The target was a LysR family transcriptional regulator from Burkholderiales.

Target sequence: MTTAPIPWHSRRYQRHGMLPQLVAFEAVVRLGSVTRAADALYMAQPTVSGHLRKLAEALGVRLFVMRGKHLVPTDAALALLTAANEVFDALDRCEQVLATLRGGTRADARLACRPDAIGAAGAA

Starting nanobody (VHH), numbered sequentially along the chain: EVQLQASGGGFVQPGGSLRLSCAASGYTLSIIDMGWFRQAPGKEREFVSAIYASSSGRTYYADSVKGRFTISRDNSKNTVYLQMNSLRAEDTATYYCAPWFRRYYDDSEASYYYWGQGTQVTVSS

Backbone model:
Amino acid sequence: MTTAPIPWHSRRYQRHGMLPQLVAFEAVVRLGSVTRAADALYMAQPTVSGHLRKLAEALGVRLFVMRGKHLVPTDAALALLTAANEVFDALDRCEQVLATLRGGTRADARLACRPDAIGAAGAA
Amino acid sequence: EVQLQASGGGFVQPGGSLRLSCAASGYTLSIIDMGWFRQAPGKEREFVSAIYASSSGRTYYADSVKGRFTISRDNSKNTVYLQMNSLRAEDTATYYCAPWFRRYYDDSEASYYYWGQGTQVTVSS
Repeated sequence: MTTAPIPWHSRRYQRHGMLPQLVAFEAVVRLGSVTRAADALYMAQPTVSGHLRKLAEALGVRLFVMRGKHLVPTDAALALLTAANEVFDALDRCEQVLATLRGGTRADARLACRPDAIGAAGAA
Repeated sequence: EVQLQASGGGFVQPGGSLRLSCAASGYTLSIIDMGWFRQAPGKEREFVSAIYASSSGRTYYADSVKGRFTISRDNSKNTVYLQMNSLRAEDTATYYCAPWFRRYYDDSEASYYYWGQGTQVTVSS
């Protein structure tokens, strides 16, 4: 039977800690270094490396290659980054709604973080 | 080896126009949220414009360039463009293209690997 990847595998991955793995992954893509990503996330380096390994294994793709001293993302990693950003944006939007329902305290913190890029880009 | 290379800079008088290009070898730019950034001497690098990878092609602009600059993408040429019109002296900077990291609104932490050498834009009478 030649079909798309089994949905069970995708859902199992999602249930077993994908969000922390995506957070670590985004930081490594952005900073080009496990060490810098670990520092930025206040994590130990083995924790970041473990997240990357589990993420790559779950998706069945290679996410990084070394070029000199830099971890360089593959095309698969860059596609994943775009998807990760959509996930993070959705969670941020949801948090804004939730903060409104609670009386607004977290919304203030989120608004302070969002307006620079989103406000600058939103008028296009 | 993969690099994002901005080109198309030059000298122009106030009110003039330039079009910048961002090309890559080894990356498919159509699947990447891409941004334009600039850095004037002695200043921090700042966001200029961004374009989503999605089919919508949604675009974003810093307030200082809104209405004057237009970002666009030509997937057949694997290229992202920045059309800069009505240029002003304060637009003078080195311009860079890079993946856009939406949650981090400045580029001070992003890897030097993405930034390349950039392209100089000088607006002077």

The structures and changes in binding described here were predicted, not measured.

In the G26P/R102Y variant, the binder's predicted hold on the target was weaker than in the starting design. R102, in CDR3, had rested against target N85 and formed salt bridges with E86 and D89, whereas G26, in CDR1, had only grazed target D75. Tyrosine cannot supply that positive charge, a plausible cost, although proline may also have strained CDR1. The variant could not be placed reliably, so its own contacts were unknown.

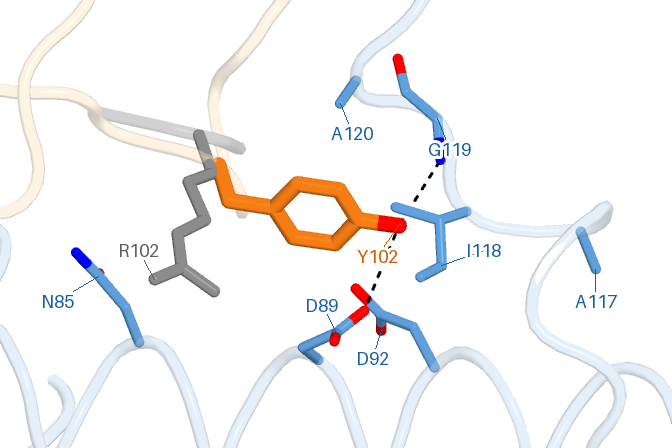
The R102Y swap near target N85, D89 and D92, with the old side chain in gray, the new one in orange and target residues in blue. In every panel, a dashed line is a polar contact in that particular model; only those that persist from model to model count as bonds in the text.

The Y27S/F101G pair seemed to hurt modelled binding. In the starting design, Y27 of CDR1 hydrogen-bonded to the backbone of target P73 and lay against L78, while F101 of CDR3 nestled among target V29, R30 and L81. No dependable complex emerged, but removing both aromatic rings probably sacrificed nonpolar packing.

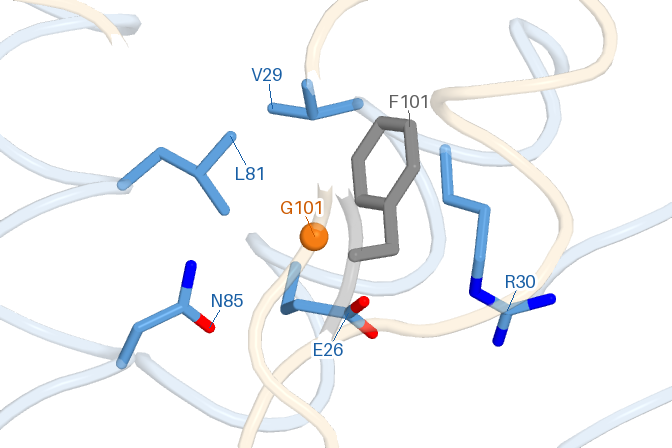
F101G beside target V29, R30 and L81, with the variant laid onto the earlier pose.

Against the running best, still the starting design, the Y52H/F101N variant lost on predicted affinity. Y52, in CDR2, had been at the fringe of target E86 and D89. The likelier cause was therefore position 101, where a small polar amide would be a poor substitute for a ring against target V29 and L81, though the variant's placement was too uncertain to confirm this.

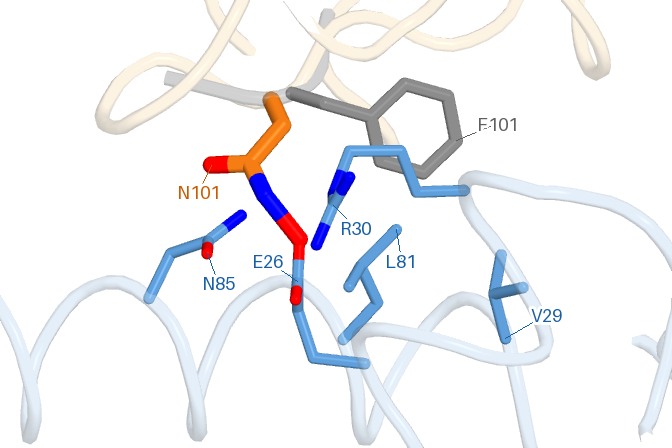
F101N with target E26, V29, R30, L81 and N85.

With S111V/Y114H adopted, the target was expected to be held more weakly. Both CDR3 residues had bonded to the target's main chain: S111 through its own backbone to R30, while touching target L31, and Y114 to V29, while also covering V29 and P73. Branched valine might disturb the backbone pairing, and histidine might not reach as far as tyrosine. No trustworthy pose was available to check either idea.

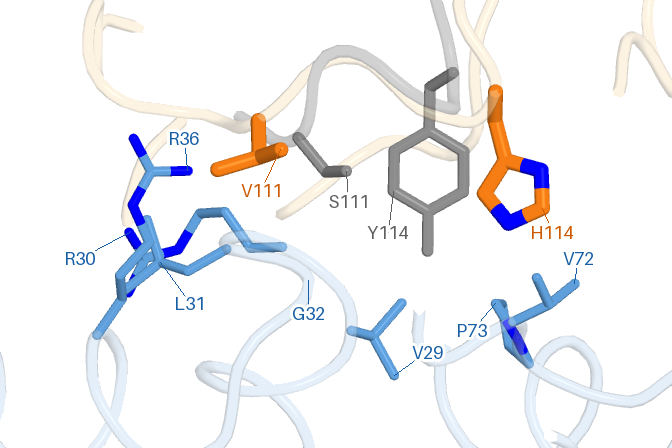
S111V/Y114H among target V29, R30, L31 and P73.

Swapped into the running best, Y104L/Y112E boosted predicted binding, and both CDR3 changes were carried forward. Y104 had contacted target E26 and R30 and hydrogen-bonded to the latter, but leucine found no lasting partner. Position 112 went from no stable contact to a light touch on target H70. The binder also shifted, and its I31 lost contact with target D75. These changes, mostly losses, did not explain the gain.

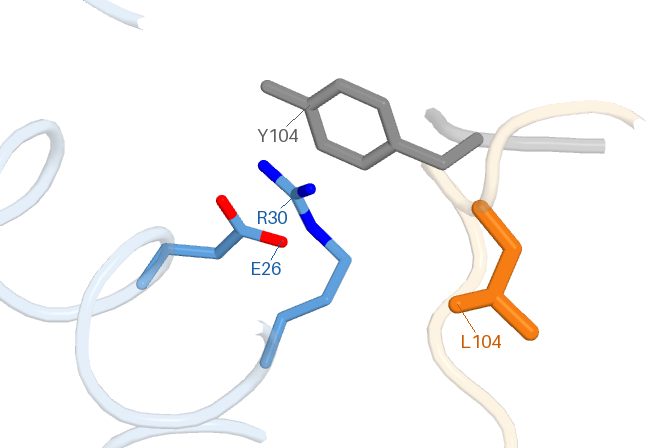
Y104L beside target E26 and R30.

The binder was next changed by R102N/E109D, and a large predicted impairment followed. Asparagine removed the charge with which R102 had paired with target E86 and D89. E109, also in CDR3, had only skimmed target L31 and R36 in the running best, and aspartate preserved its charge. The salt bridges were thus the more probable loss, although the variant had no well-defined binding mode.

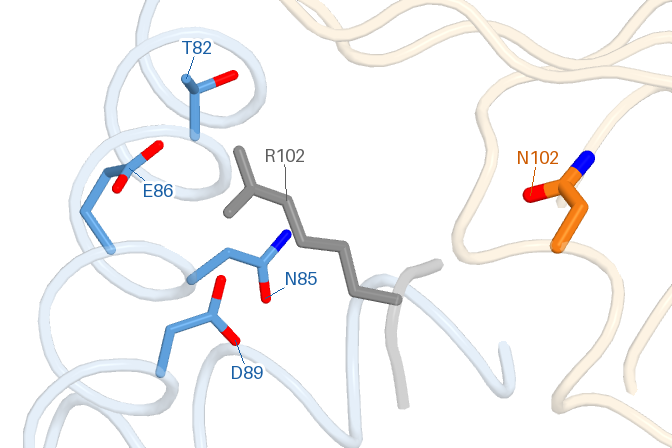
R102N near target N85, E86 and D89, with the variant superimposed on the earlier pose.

In the S111M/Y113N variant, the computed hold on the target was much weaker. S111 had sat backbone to backbone with target R30, and Y113, in CDR3, had leaned on target H70 and V72. A long methionine may have crowded the first site, while asparagine offered less surface and reach at the second. The new arrangement could not be modelled with confidence.

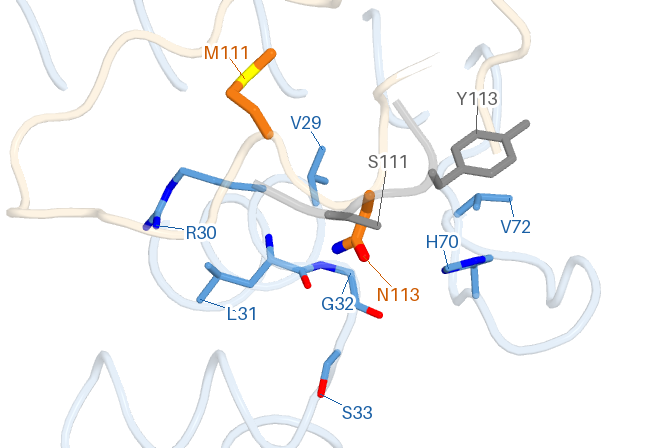
S111M/Y113N near target R30, L31, H70 and V72, with the variant laid onto the earlier pose.

Y27E/F101Y appeared to hurt predicted binding severely and left no credible pose. Glutamate replaced the ring that had met target P73 and L78, bringing a negative charge into the neighbourhood of D75. Tyrosine retained the ring at 101 but added a hydroxyl near nonpolar target V29 and L81. Either mismatch could have been responsible.

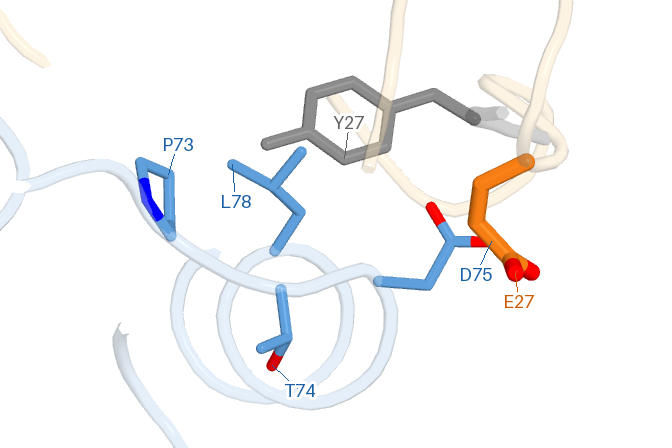
Y27E near target P73, D75 and L78, with the variant overlaid on the earlier pose.

Against the running best, the R103G/Y114E variant lost heavily on modelled affinity. R103, in CDR3, had made only glancing contact with target E26, R30 and F88, but glycine could have loosened the loop. Glutamate at 114 put a charge where an aromatic ring had covered target V29 and P73, and it would not normally donate a hydrogen bond to the backbone. With the binder's position unresolved, both explanations remained tentative.

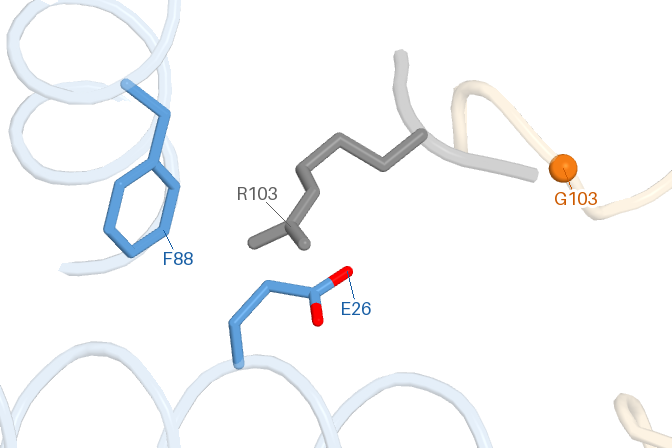
R103G beside target E26 and F88, with the variant laid onto the earlier pose.

With I31L/Y113Q in place, the target was predicted to be held more tightly, and this variant became the running best. Leucine at binder position 31, in CDR1, kept the contact with target A79 and the backbone hydrogen bond to T82, and also reached D75. Q113 still lay against target H70 and V72 but added a hydrogen bond to the backbone of L71, a role suited to its long, flexible amide side chain. As the pose adjusted, binder T28 gained a backbone hydrogen bond to target D75, and binder E112 settled against target H70. Either swap, or both, could have supplied the benefit.

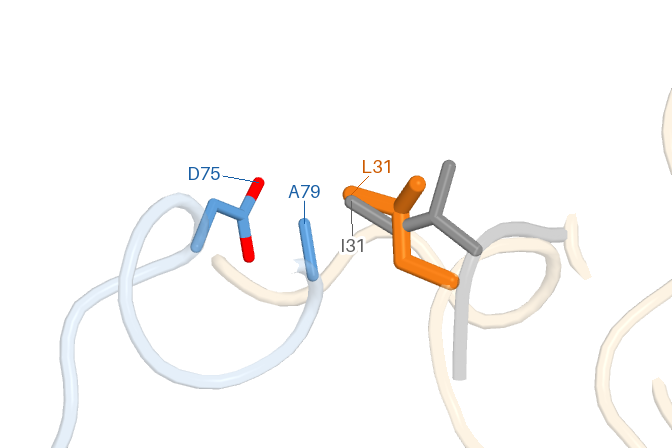
I31L beside target D75 and A79.

Introduced into the new running best, L31N/F101T greatly impaired computed binding. In a shifted pose, binder N31 left target D75 and A79 and formed hydrogen bonds with L78, T82 and N85. T101 touched target R30 but no longer V29 or L81, and binder R102 lost its packing against target N85. The new polar bonds apparently could not compensate for the reduced hydrophobic coverage.

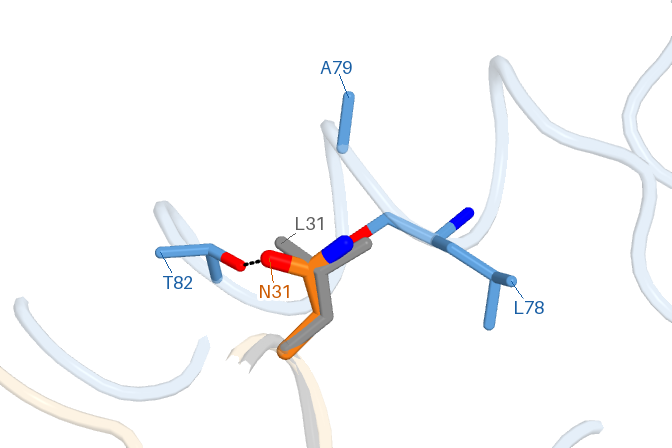
L31N with target L78, A79 and T82, with the old binder laid onto the new pose.

When the binder was changed by S111D/Y114F, the predicted result was impairment. D111 preserved the backbone pairing with target R30 and the contact with target L31, and added a contact with G32 and a salt bridge to R36. F114, lacking the hydroxyl, lost the hydrogen bond to target V29 and lay against V29 and R30 instead of V29 and P73. The binder moved, and its Q113 came away from target H70. These losses may have outweighed the new salt bridge, though a cost from aspartate itself could not be excluded.

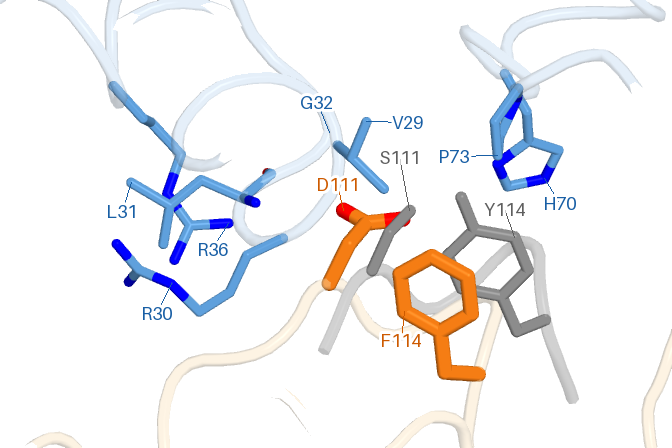
S111D/Y114F among target V29, R30, L31, G32, R36 and P73.

In the L31Q/D33T variant, the modelled grip on the target was far weaker. Q31 retained the backbone hydrogen bond to target T82 but gave up leucine's packing against D75 and A79. Position 33, also in CDR1, went from brushing target T82 and N85 to a backbone bond with T82. An accompanying shift gave binder R102 a salt bridge to target D92, but broke the backbone bonds from binder T28 and E109 to target D75 and R36, respectively. It also brought binder R58 close to target R93, so charge repulsion may have compounded the lost packing.

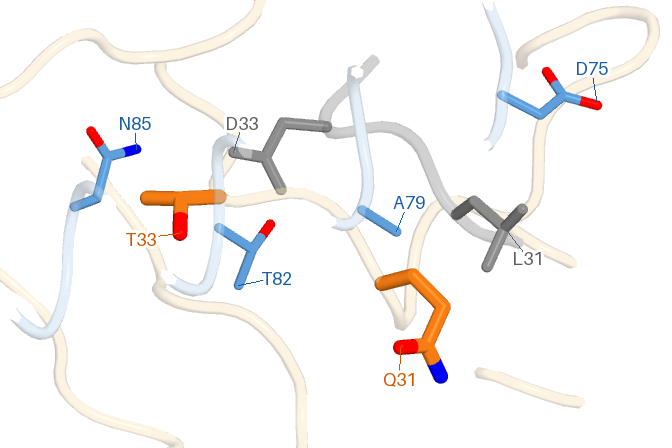
L31Q/D33T with target D75, A79, T82 and N85.

The I32V/D33S pair in CDR1 seemed detrimental to predicted binding. Valine still met target L78, as isoleucine had, and S33 bonded to target T82 through both backbone and side chain. Binder R102 gained packing against target D89, but the altered pose again set binder R58 near target R93. This approach of two positive charges accompanied both replacements of D33 and, together with the smaller side chain at 32, may have offset the added bonds.

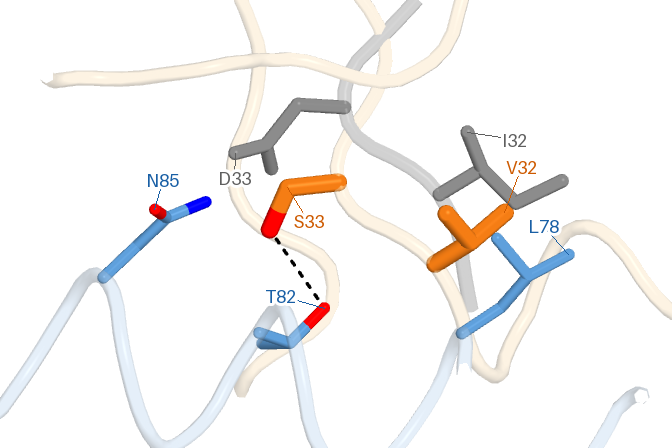
I32V/D33S beside target L78, T82 and N85.

Against the running best, the L104Y/A110I variant won on predicted affinity and was carried forward. Whereas L104 had scarcely reached target R30, the restored tyrosine lay against it and formed a hydrogen bond, as suits a polar aromatic residue beside arginine. I110, in CDR3, remained marginal to the interface, like the alanine before it. The binder resettled so that its S108 backbone bonded to target R36, while its E109 backbone switched from R36 to R30. Closer engagement of R30 plausibly helped, although the two swaps were not tested apart.

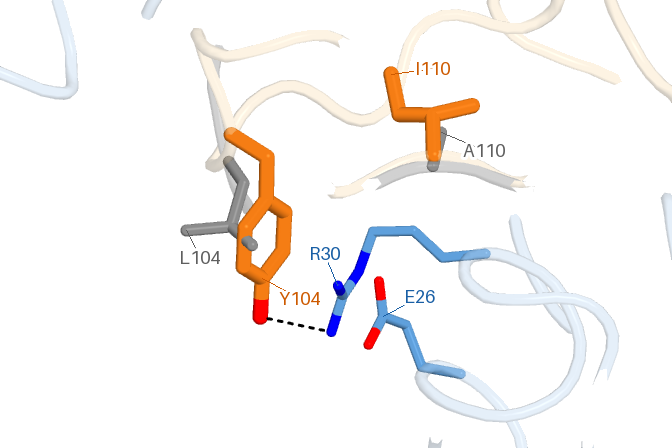
L104Y/A110I near target E26 and R30, with the old binder superimposed on the new pose.

With R102K/R103Y adopted, a looser hold on the target was expected. K102 reproduced arginine's contact with target N85 and its salt bridge to D89. In the running best, however, R103 had become closely engaged, bonding to the backbone of target N85, lying against F88 and pairing with D89 and D92. Tyrosine kept only hydrogen bonds to the two acids, which made position 103 the likelier source of the loss. Some CDR1 packing was also rearranged.

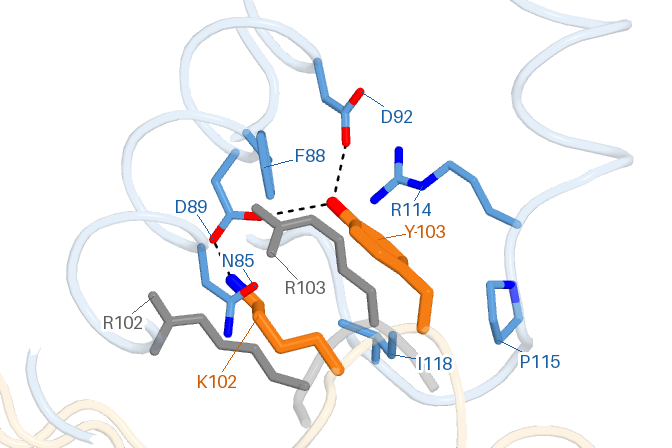
R102K/R103Y with target N85, F88, D89 and D92.

Swapped into the running best, L31I/Y104W left computed binding about the same and was not retained. Isoleucine kept the contact with target D75 and the backbone bond to T82, exchanging L78 for A79. Tryptophan made no persistent contact, giving up tyrosine's interactions with target R30. Gains in the shifted pose may have compensated: binder Y105 met target R30, binder Y27 bonded to the backbone of target P73, and binder R102 paired with target E86.

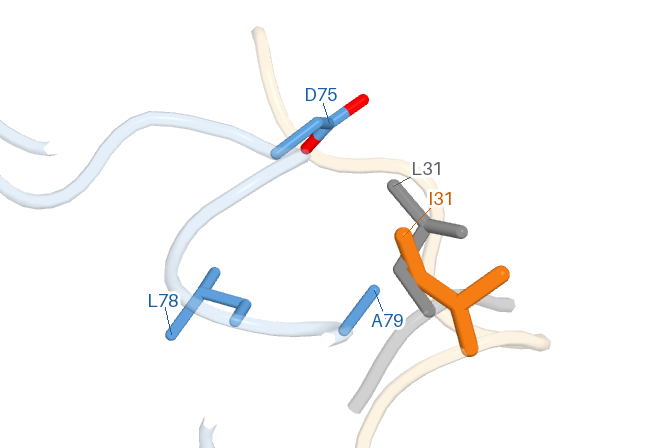
L31I beside target D75, L78 and A79.

The best design overall carried I31L/A110I/Y112E/Y113Q, with position 104 returned to its original tyrosine. It was predicted to bind far better than the starting design, and its interface was modelled with moderate confidence.

Final sequence: EVQLQASGGGFVQPGGSLRLSCAASGYTLSLIDMGWFRQAPGKEREFVSAIYASSSGRTYYADSVKGRFTISRDNSKNTVYLQMNSLRAEDTATYYCAPWFRRYYDDSEISEQYWGQGTQVTVSS

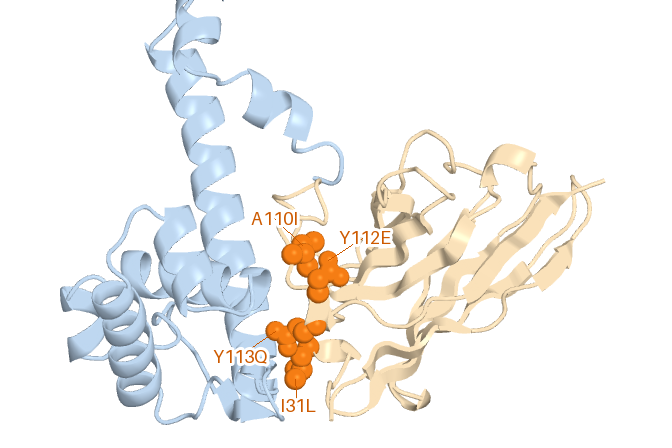
The whole final complex, with the target in pale blue, the binder in pale orange and side chains that differ from the start as orange spheres.

Taken together, the predictions favored a binder that covered the target's nonpolar surface, matched its acidic patch and bonded to its exposed backbone. Because swaps came in pairs, the preference at each position remained an inference. Nonpolar coverage came from binder F101 against target V29, R30 and L81, and from binder Y27, L31 and I32 around target L78. Every variant that replaced F101 fared worse, even with tyrosine. Binder position 31 suited leucine or isoleucine, with its backbone bonded to target T82 and nearby binder T28 bonded to target D75. The acidic patch at target D89 and D92 was best served by arginines at binder positions 102 and 103.

Along the target's backbone, the predictions favored a small serine at 111 pairing with R30, glutamine at 113 reaching L71, and tyrosine at 114 bonding to V29. Tyrosine at 104 suited target R30, but that contact appeared dispensable, and the contacts established no clear role for binder I110 or E112. The changes to avoid, on these predictions, were shrinking the hydrophobic residues or making them polar, removing the positive charge at 102 or 103, replacing Y114, and drawing binder R58 toward target R93. Extra hydrogen bonds or salt bridges did not ensure better predicted binding when existing packing was given up.